User: I have an antibody Fv, one heavy and one light variable domain, designed against a phosphopantetheine-containing protein from the FCB group. Residues are numbered sequentially along each chain.
Target: MREKLLAYLADRIDGTELEDDTPIFSSGLIDSFDMVDLVLFIEKEAGLEMQAAEITLENFDSLGKILAFVETRSAT
Starting design, heavy then light: VH: QVQLQQSGGGSVKPGGSLKLSCSASGFTYSSSILSWVRQTPEKRLEWVASMLLPHLTSYPDTVKGRFTISRDTVKNIVYLQMSSLRSEDTAMYYCVRLTRYYSYWGQGTTVTVSS VL: DVLLTQTPLSLPVSLGEQASISCRSSQSLLESFGFNDLEWYLQKPGQSPKLLIYKTSNRASGVPDRFSGSGSGTDFTLKISRVEAEDLGIYYCFQLSLTLSTFGGGTKLEIK

Predicted complex (target, then binder):
């Protein structure tokens, strides 16, 4: 999952080295409309379906936060 | 050009139901948010539904449980199913496509809820 | 819930003068997720609302440079440097988030 998500984000974030705690939305590196496409990507790759309440900065504002969220939901 | 064409409004009594339709042409729905916004007789604008994805919908508490946004991807139509209608739901209803740099609004459909 | 409070409710101006409209949110928009930006709309008589400003300060395509937006957190301002007749109508601020979206109450810009 990590490698796929890193490749996805790196393709959209030009010239920025991504560490696990690099802010991606609050920093403006990707915008909120890119969030729709990111949600689709994560759901497809992790085999899960998100609810709107789960899509928060706490869960999504860095690579590390997204990976932790996916791990928590990967009960299937 | 992008066109949002609305239909399905009208007059109903309290407790009634209506389904609003919004046909889209000239665009794909990717990278956009589909919404319904109403304008009251007092000219207030009120958001009443959003769809980011078919399973990612949201509603304000004032309509939650009574209104449902949905879409038919084959026909390229967005719907608002309204039930248990109240007099305070009387408004002009707009379908809206929000994008990063612009918003597209339908022409509006009047809904009147009165005895 | 986020509330947007616009002031003034009615703003009479003379053509060529500056107009300033305030929008205050009940919660900081810097801490919201998703669409963490404020937009401004103009509704001219008989028309649908049209986007003027997105992400607090960016003019939408075709919007004249006499319109400017500013602010952050809870306090946002729309300024019109030299009001023209085509600028008359009702202005709304708008906040979009994944769980809640909110319009301000509107400000009617009209000729003195």
């Amino acid at each position: 999952m990590r490698e796929k998500l890193l490749a996805y984000l790196a393709d959209r974030i030009d010239g920025t080295e991504l560490e696990d705690d690099t802010p991606i939305f609050s920093s403006g590196l990707i915008d909120s409309f890119d969030m729709v496409d990111l949600v689709l990507f994560i759901e497809k790759e992790a085999g899960l379906e998100m609810q709107a309440a789960e899509i928060t900065l706490e869960n999504f504002d860095s690579l590390g936060k997204i990976l932790a969220f996916v791990e928590t939901r990967s009960a299937t | 050009q992008v066109q949002l064409q609305q239909s399905g409004g009208g007059s109903v009594k309290p407790g009634g139901s209506l389904k609003l339709s919004c046909s889209a042409s000239g665009f794909t729905y990717s990278s956009s948010i589909l919404s319904w916004v109403r304008q009251t007789p007092e000219k207030r604008l009120e958001w009443v539904a959003s769809m980011l994805l078919p399973h990612l919908t949201s509603y304000p508490d004032t309509v939650k449980g009574r209104f449902t946004i949905s879409r038919d991807t084959v026909k390229n139509i967005v719907y608002l199913q309204m039930s248990s209608l109240r007099s305070e739901d009387t408004a002009m209803y707009y379908c809206v496509r929000l994008t990063r740099y612009y918003s597209y609004w339908g022409q509006g459909t009047t809904v009147t809820v009165s005895s | 819930d986020v509330l947007l409070t616009q002031t003034p409710l009615s703003l009479p101006v003379s053509l060529g003068e500056q107009a300033s409209i305030s929008c205050r949110s009940s919660q900081s928009l810097l801490e919201s997720f998703g669409f963490n930006d404020l937009e401004w709309y103009l509704q001219k008589p008989g028309q649908s609302p049209k986007l003027l400003i997105y992400k607090t300060s960016n003019r939408a395509s075709g919007v004249p440079d006499r319109f400017s937006g500013s602010g952050s957190g809870t306090d946002f301002t729309l300024k019109i440097s030299r009001v023209e007749a085509e600028d008359l109508g009702i202005y709304y601020c708008f906040q979009l988030s994944l769980t809640l979206s909110t319009f301000g109450g509107g400000t009617k810009l009209e000729i003195k």
How does it sit on the target?

Advisor: First, a caution: the complexes are models and the rankings are scores computed from them, so nothing here has been measured, and whether any of these antibodies really binds is unknown.

In the model, the heavy chain covers a mostly greasy surface with an acidic edge. In CDR-H1, S31 hydrogen-bonds to target D37 and I33 rests on target F33. In CDR-H2, L52 meets target V36, L53 meets V39 and L40, H55 hydrogen-bonds to E43 and leans on E49, and L56 covers Q51, A52 and I55. In CDR-H3, R100 forms salt bridges with target D31 and D34 and lies against F33. The light chain adds two CDR-L1 aromatics: F33, nestled among target F25, M35, I55, T56 and L57, and F35, beside S32.

User: The first candidate pairs heavy L98M in CDR-H3 with light G34V in CDR-L1. What do those positions do beforehand, and what follows?

Advisor: Both are marginal: heavy L98 just grazes target F33, and light G34 just grazes target S32. The candidate ranks about level with the starting design, which remains the working design. M98 now rests on target F33, and V34 reaches T56 and L57. These extra greasy contacts bring no predicted gain, and the contacts don't say why.

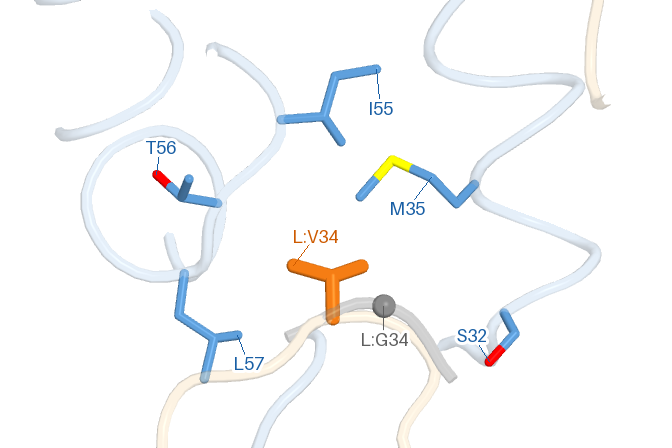
Light G34V, with the old side chain in gray, the new one in orange and target residues S32, M35, I55, T56 and L57 in blue. In every panel, a dashed line is a polar contact in that particular model; the discussion ignores those that don't recur across predictions.

User: Next, heavy L52K in CDR-H2 together with heavy R100T in CDR-H3?

Advisor: L52 sits on target V36, while R100 holds the salt bridges to D31 and D34 and covers F33. This candidate ranks far worse, so the working design stays put. The model no longer places either new residue with any confidence. A likely reason is lost matching on two fronts: lysine puts a charge where leucine met a greasy valine, and threonine has no charge to offer the aspartates. The two changes can't be separated.

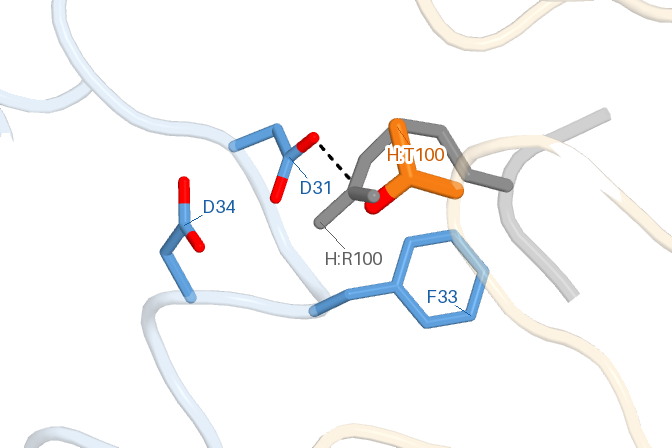
Heavy R100T, with target residues D31, F33 and D34.

User: What about heavy L52W with light E31L? The second is in CDR-L1.

Advisor: L52 still covers only target V36, and light E31 merely brushes L57. In silico, this pair outperforms the working design and replaces it, so W52 and L31 are carried forward. W52 spans target S32, M35 and V36, whereas L31 touches L57 no more than E31 did. Light L98 in CDR-L3 also settles on target A52. The larger aromatic surface of tryptophan probably helps, though losing the glutamate's charge could contribute too.

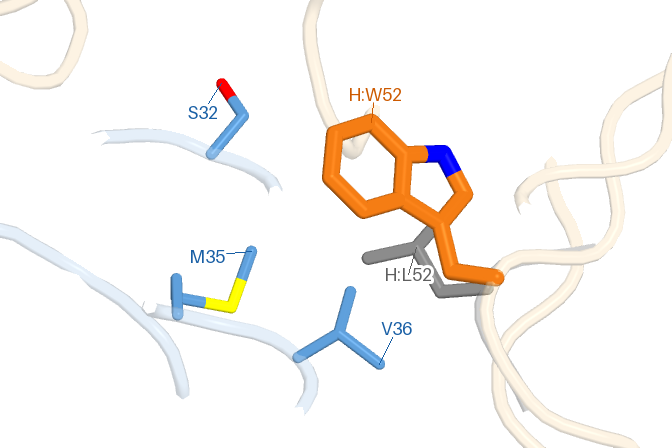
Heavy L52W, with target residues S32, M35 and V36.

User: Then light F35H, in CDR-L1, with light L98Q, in CDR-L3?

Advisor: In the working design, F35 lies against target F25, D31 and S32, and L98 against M35, A52 and I55. The candidate is predicted to impair binding, and it is dropped. H35 moves over to target S26, S27 and G28, Q98 finds no lasting contact, and the hydrogen bond from light D37 to target S32 disappears. Polar glutamine is probably a poor substitute for leucine in a greasy pocket, but the share owed to each change is unknown.

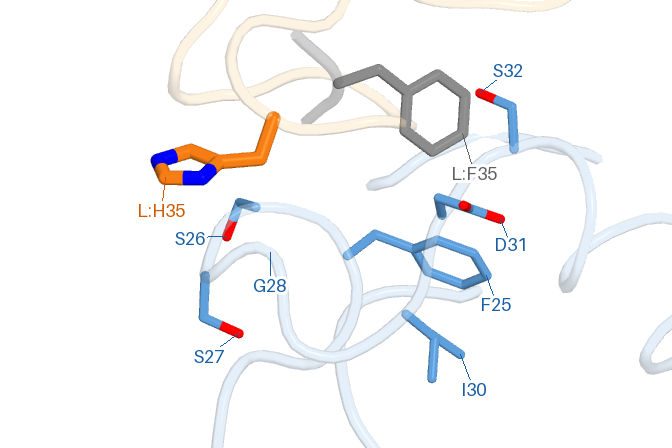
Light F35H, with target residues F25, S26, S27, G28, I30, D31 and S32.

User: Now heavy L98P with light F35L?

Advisor: Heavy L98 now rests on target F33, and light F35 keeps its contacts with F25, D31 and S32. The pair is predicted to be harmless: it ranks level, and the working design is unchanged. P98 only skims target F33 and L35 shifts to S26, while heavy I33 picks up V36. That new contact may offset some of the loss, and neither original side chain looks indispensable here.

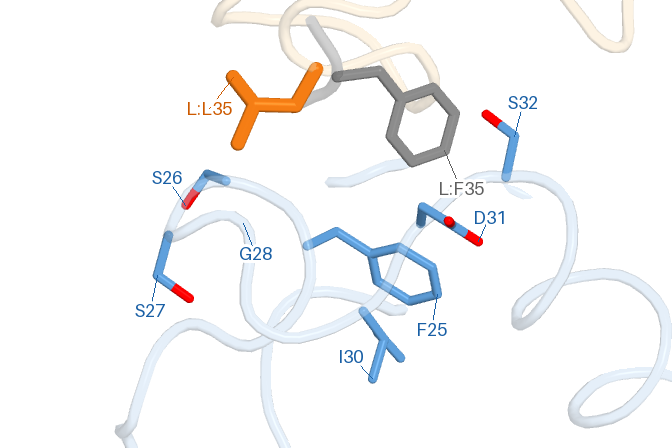
Light F35L, with target residues F25, S26, S27, G28, I30, D31 and S32.

User: Heavy L53F, in CDR-H2, and light D37N, in CDR-L1?

Advisor: L53 fills in against target V36, V39 and L40, and light D37 hydrogen-bonds to target S32. The combination ranks worse and is not kept. F53 holds on to L40 alone, and N37 hardly meets S32. Nearby, heavy H55 loses E49 and heavy L56 loses A52. The bulkier ring may fit less well than leucine among these aliphatic residues, although the asparagine could share the blame.

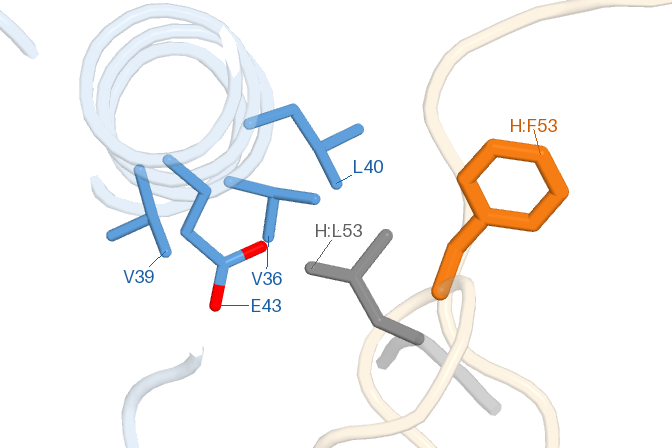
Heavy L53F, with target residues V36, V39, L40 and E43.

User: Heavy S31E in CDR-H1, plus light D37H?

Advisor: Each original residue makes one hydrogen bond, S31 to target D37 and light D37 to target S32. Even so, the candidate is predicted to be neutral, and the working design carries on as before. E31 has no lasting contact, as might be expected of an acid facing an aspartate, while H37 moves onto target F33. Losing both hydrogen bonds together carries no visible predicted cost.

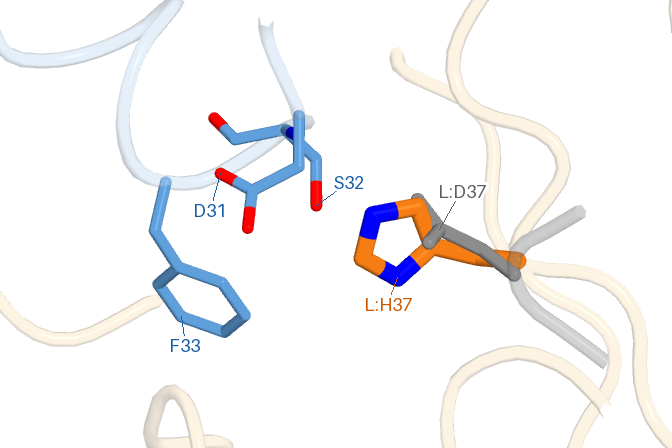
Light D37H, with target residues D31, S32 and F33.

User: Heavy W52F, with light F33I in CDR-L1?

Advisor: W52 spans target S32, M35 and V36; light F33 sits among F25, M35, I55, T56 and L57. There is no real change in rank, so neither goes forward. F52 keeps only V36. I33 gives up M35 but reaches F60 and retains the rest. Isoleucine is still greasy enough for this pocket, which may be why it is tolerated. Whether one change masks the other can't be told from this pair.

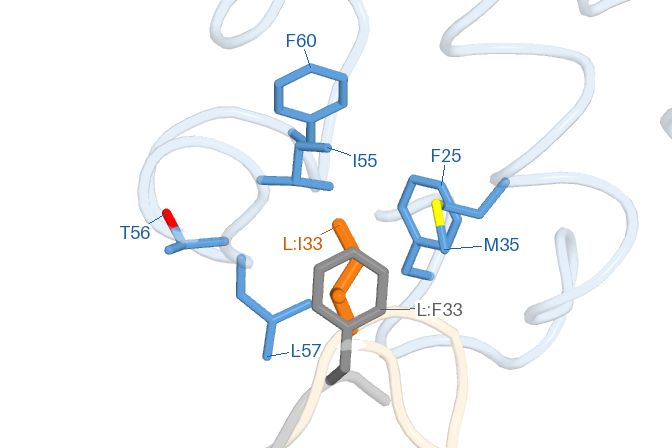
Light F33I, with target residues F25, M35, I55, T56, L57 and F60.

User: Heavy S31R with heavy L56A?

Advisor: S31 hydrogen-bonds to target D37, and L56, in CDR-H2, covers Q51, A52 and I55. This candidate underperforms in silico, and the working design stands. R31 does gain a salt bridge with target D37, but it also comes near target R12, a like charge. A56 barely reaches A52. Heavy W52 loses S32 and M35, and heavy L53 loses V36. Alanine is probably too small to cover what leucine covered, though the arginine may also do harm.

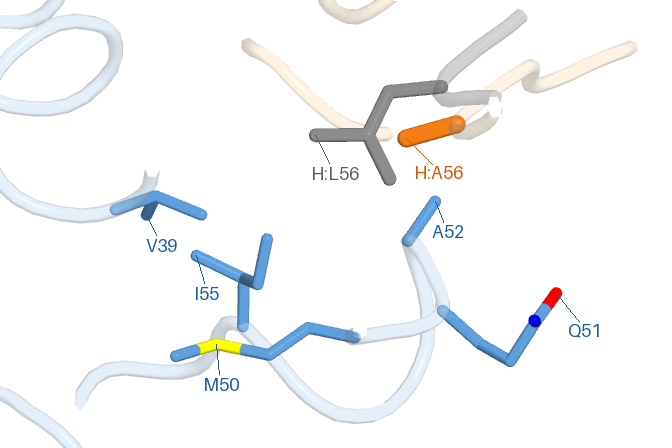
Heavy L56A, with target residues V39, M50, Q51, A52 and I55.

User: Light F33I comes up again, this time with heavy L98H?

Advisor: Heavy L98 rests on target F33, and light F33 has its usual five neighbours. Here the pair is predicted to improve binding. It becomes the working design, now with H98 in the heavy chain and I33 in the light. H98 stays on target F33; light I33 keeps F25, I55, T56 and L57 without M35; and heavy I33 adds V36. Histidine's ring may suit the phenylalanine, but since light F33I ranked level in other company, the credit can't be assigned.

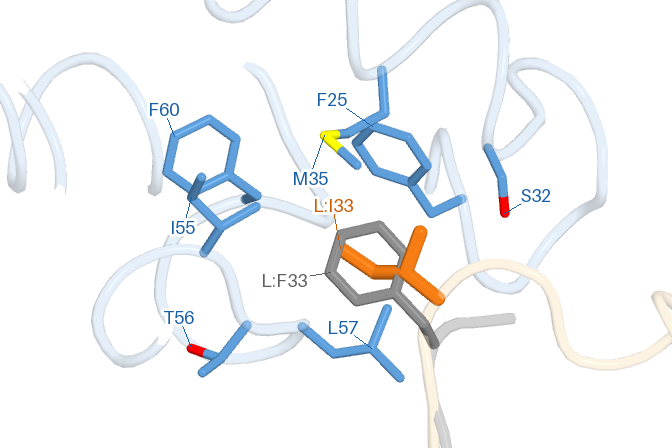
Light F33I, with target residues F25, S32, M35, I55, T56, L57 and F60.

User: Heavy H55R, in CDR-H2, with light L30Y, in CDR-L1?

Advisor: H55 hydrogen-bonds to target E43 and leans on E49, while light L30 only brushes L57. The candidate is predicted to destabilize the complex, so both changes are left behind. R55 stays against E49 but loses the bond to E43, Y30 has no lasting contact, and heavy I33 lets go of V36. A positive charge near two glutamates sounds attractive, yet it evidently isn't sufficient here. The lost hydrogen bond is one plausible reason.

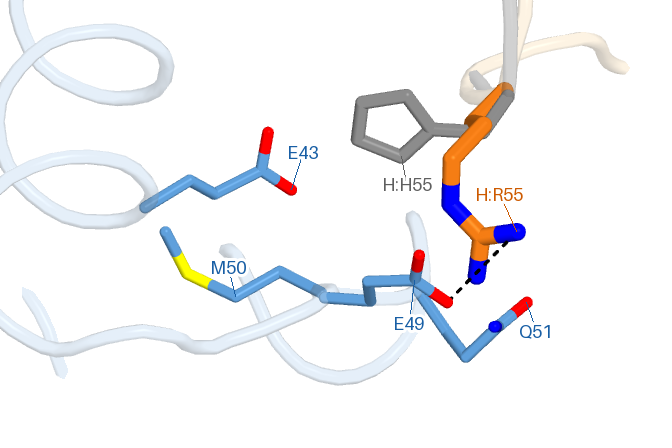
Heavy H55R, with target residues E43, E49, M50 and Q51.

User: Two neighbours in CDR-L3: light L98V and light T99N?

Advisor: L98 lies against target M35, A52 and I55, and T99 against A52. The result is a tie, and the working design keeps both original residues. V98 holds M35 and I55 but not A52; N99 grazes A52, A53 and I55. Valine is smaller but still greasy, which probably preserves enough of the contact.

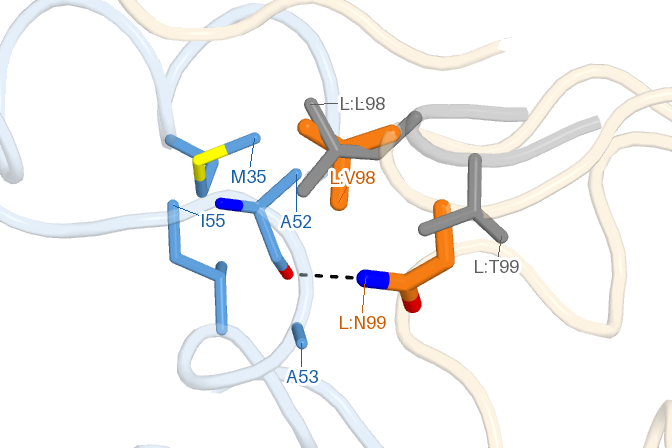
Light L98V and T99N, with target residues M35, A52, A53 and I55.

User: Light I33G with light L96S?

Advisor: Light I33 is buried among target F25, I55, T56 and L57, while light L96, in CDR-L3, has no lasting contact. This one ranks worse and is set aside. The whole modelled pose shifts: neither G33 nor S96 holds the target, heavy I33 loses V36, heavy L53 loses V39, and light K55 loses D31. Glycine has no side chain to fill the pocket, the likeliest reason, though L96S is not cleared.

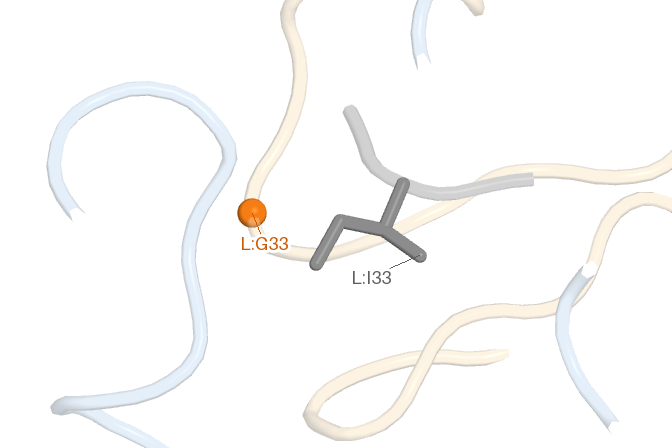
Light I33G, the old binder laid onto the new pose; no target residue is close enough to be drawn.

User: Light L31M, in CDR-L1, and light K55R, in CDR-L2?

Advisor: L31 brushes target L57, and K55 makes a salt bridge with target D31. The swap is predicted to be harmless, with no shift in rank and nothing carried forward. M31 brushes L57 just as before. R55 keeps the positive charge but barely reaches D31, so the salt bridge is gone from the model. That contact seems to matter less than it looks.

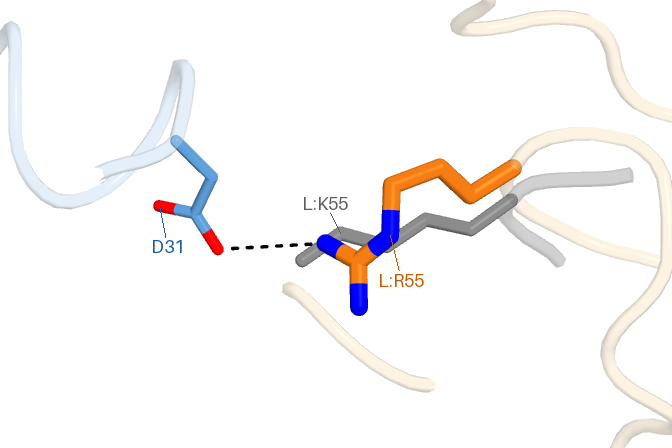
Light K55R, with target residue D31.

User: Heavy I33F, in CDR-H1, with light S32D, in CDR-L1?

Advisor: Heavy I33 rests on target F33 and V36, and light S32 grazes L57. The candidate is predicted to be harmful, and the working design holds. F33 in the heavy chain keeps target F33 but not V36, and D32 still only grazes L57. Light L96 gains target F33, but heavy W52 loses M35, heavy L53 loses V39 and light L98 loses A52. The larger ring may crowd its neighbours, though the added aspartate could also weigh in.

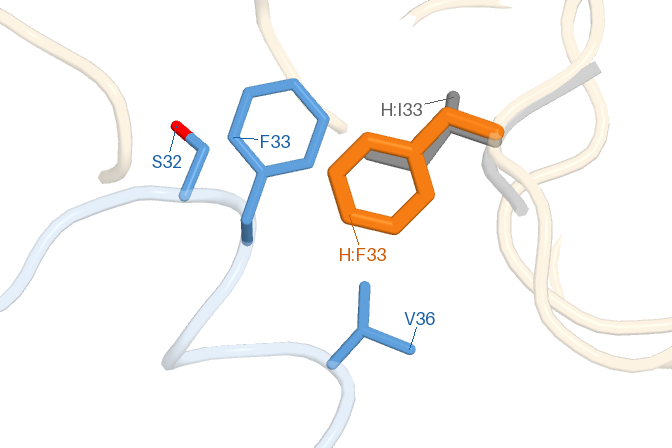
Heavy I33F, with target residues S32, F33 and V36.

User: Heavy R100E with light K55N?

Advisor: R100 salt-bridges target D31 and D34 and covers F33; K55 salt-bridges D31. Together these changes rank worse, and the working design remains. E100 still lies on target F33 but brings its negative charge close to D31, and N55 makes no lasting contact. Repulsion between like charges is the probable reason. K55N may add to it, although K55R also lost its salt bridge without a drop in rank.

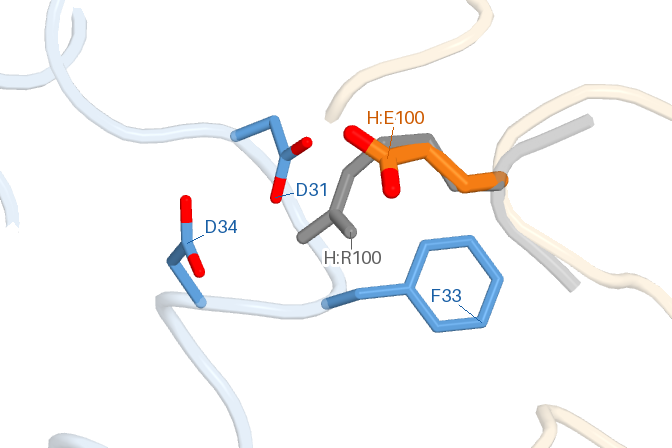
Heavy R100E, with target residues D31, F33 and D34.

User: Light G34T with light D37N, both in CDR-L1?

Advisor: G34 only grazes target S32, and D37 hydrogen-bonds to that same serine. The candidate is predicted to stabilize the complex and becomes the working design, with T34 and N37 carried forward. The contacts don't explain it: T34 grazes S32 as glycine did, and N37 gives up the hydrogen bond. Removing a negative charge near the target's aspartates might help, but that is a guess.

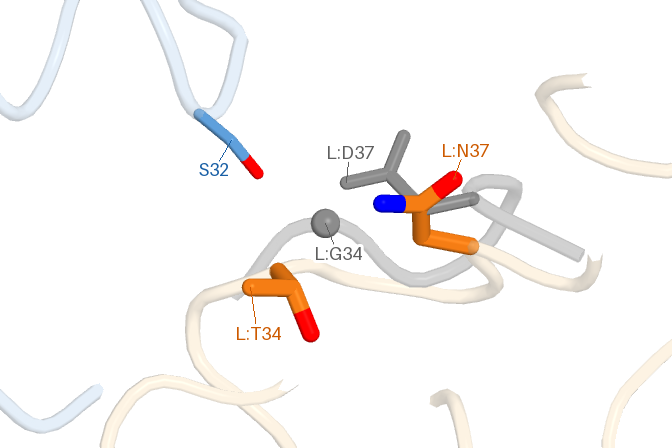
Light G34T and D37N, with target residue S32.

User: Heavy L56A returns, now with light L31A?

Advisor: L56 covers target Q51, A52 and I55, and light L31 brushes L57. The pair ranks far worse, and the working design is kept. A56 just grazes M50, A31 still brushes L57, and heavy L53 loses V36, while light I33 regains I55. As before, alanine probably leaves too much greasy surface uncovered. Both candidates with L56A fall, but each has a second change, so the blame isn't fully isolated.

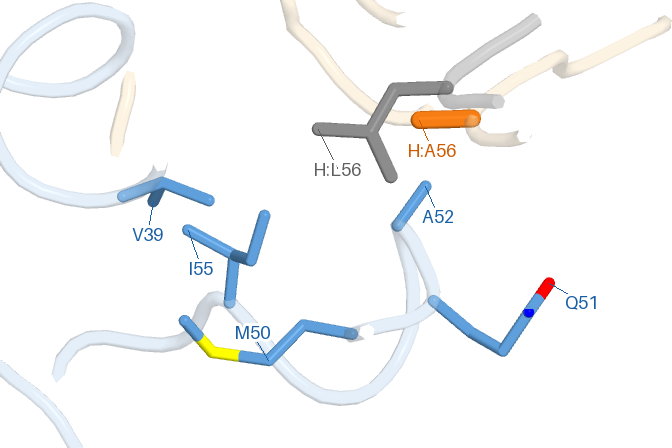
Heavy L56A, with target residues V39, M50, Q51, A52 and I55.

User: So which design comes out on top, and what does it carry?

Advisor: The best is the working design with heavy L52W and L98H, and light E31L, F33I, G34T and D37N. It ranks far better than the starting design, and its interface is modelled with confidence.
Final design, heavy then light: VH: QVQLQQSGGGSVKPGGSLKLSCSASGFTYSSSILSWVRQTPEKRLEWVASMWLPHLTSYPDTVKGRFTISRDTVKNIVYLQMSSLRSEDTAMYYCVRHTRYYSYWGQGTTVTVSS VL: DVLLTQTPLSLPVSLGEQASISCRSSQSLLLSITFNNLEWYLQKPGQSPKLLIYKTSNRASGVPDRFSGSGSGTDFTLKISRVEAEDLGIYYCFQLSLTLSTFGGGTKLEIK

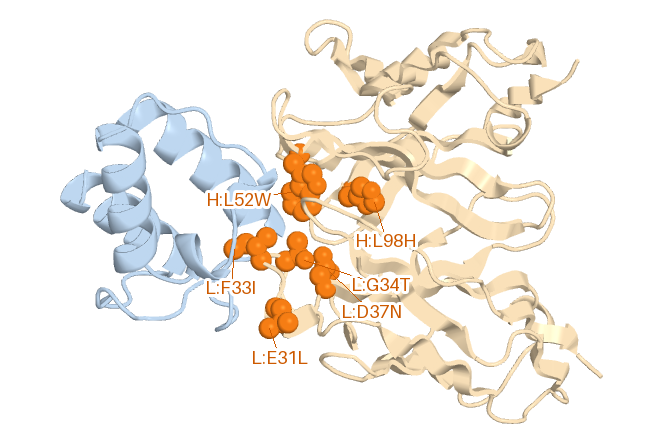
The whole final complex, target in pale blue and binder in pale orange, with the side chains that differ from the start as orange spheres.

User: What does this target want from a binder?

Advisor: The predictions favor greasy side chains of the right size over the helical surface, with a positive charge at its acidic edge. Heavy 52 favors a broad aromatic: tryptophan covers target S32, M35 and V36, phenylalanine is tolerated in one pairing, and lysine appears in a far worse one. Heavy 53 and 56 favor leucine, against V36, V39 and L40 and against Q51, A52 and I55. Phenylalanine at 53 and alanine at 56 appear only in candidates that fall. Heavy 33 favors isoleucine over phenylalanine, with the same doubt about its partner change.

At heavy 100, arginine answers target D31 and D34; avoid an acid there, and probably a neutral residue. Heavy 55 favors histidine near E43 and E49, since arginine doesn't improve on it. In the light chain, position 33 needs a greasy side chain, isoleucine or phenylalanine, and not glycine. Position 98 takes leucine or valine, and glutamine looks risky.

Other positions look more forgiving. Light 37 can lose its hydrogen bond, and light K55 its salt bridge, without a necessary penalty. A contact in the model is therefore a clue, not proof of importance, and because nearly every lesson comes from paired changes, single changes would be the cleanest next check.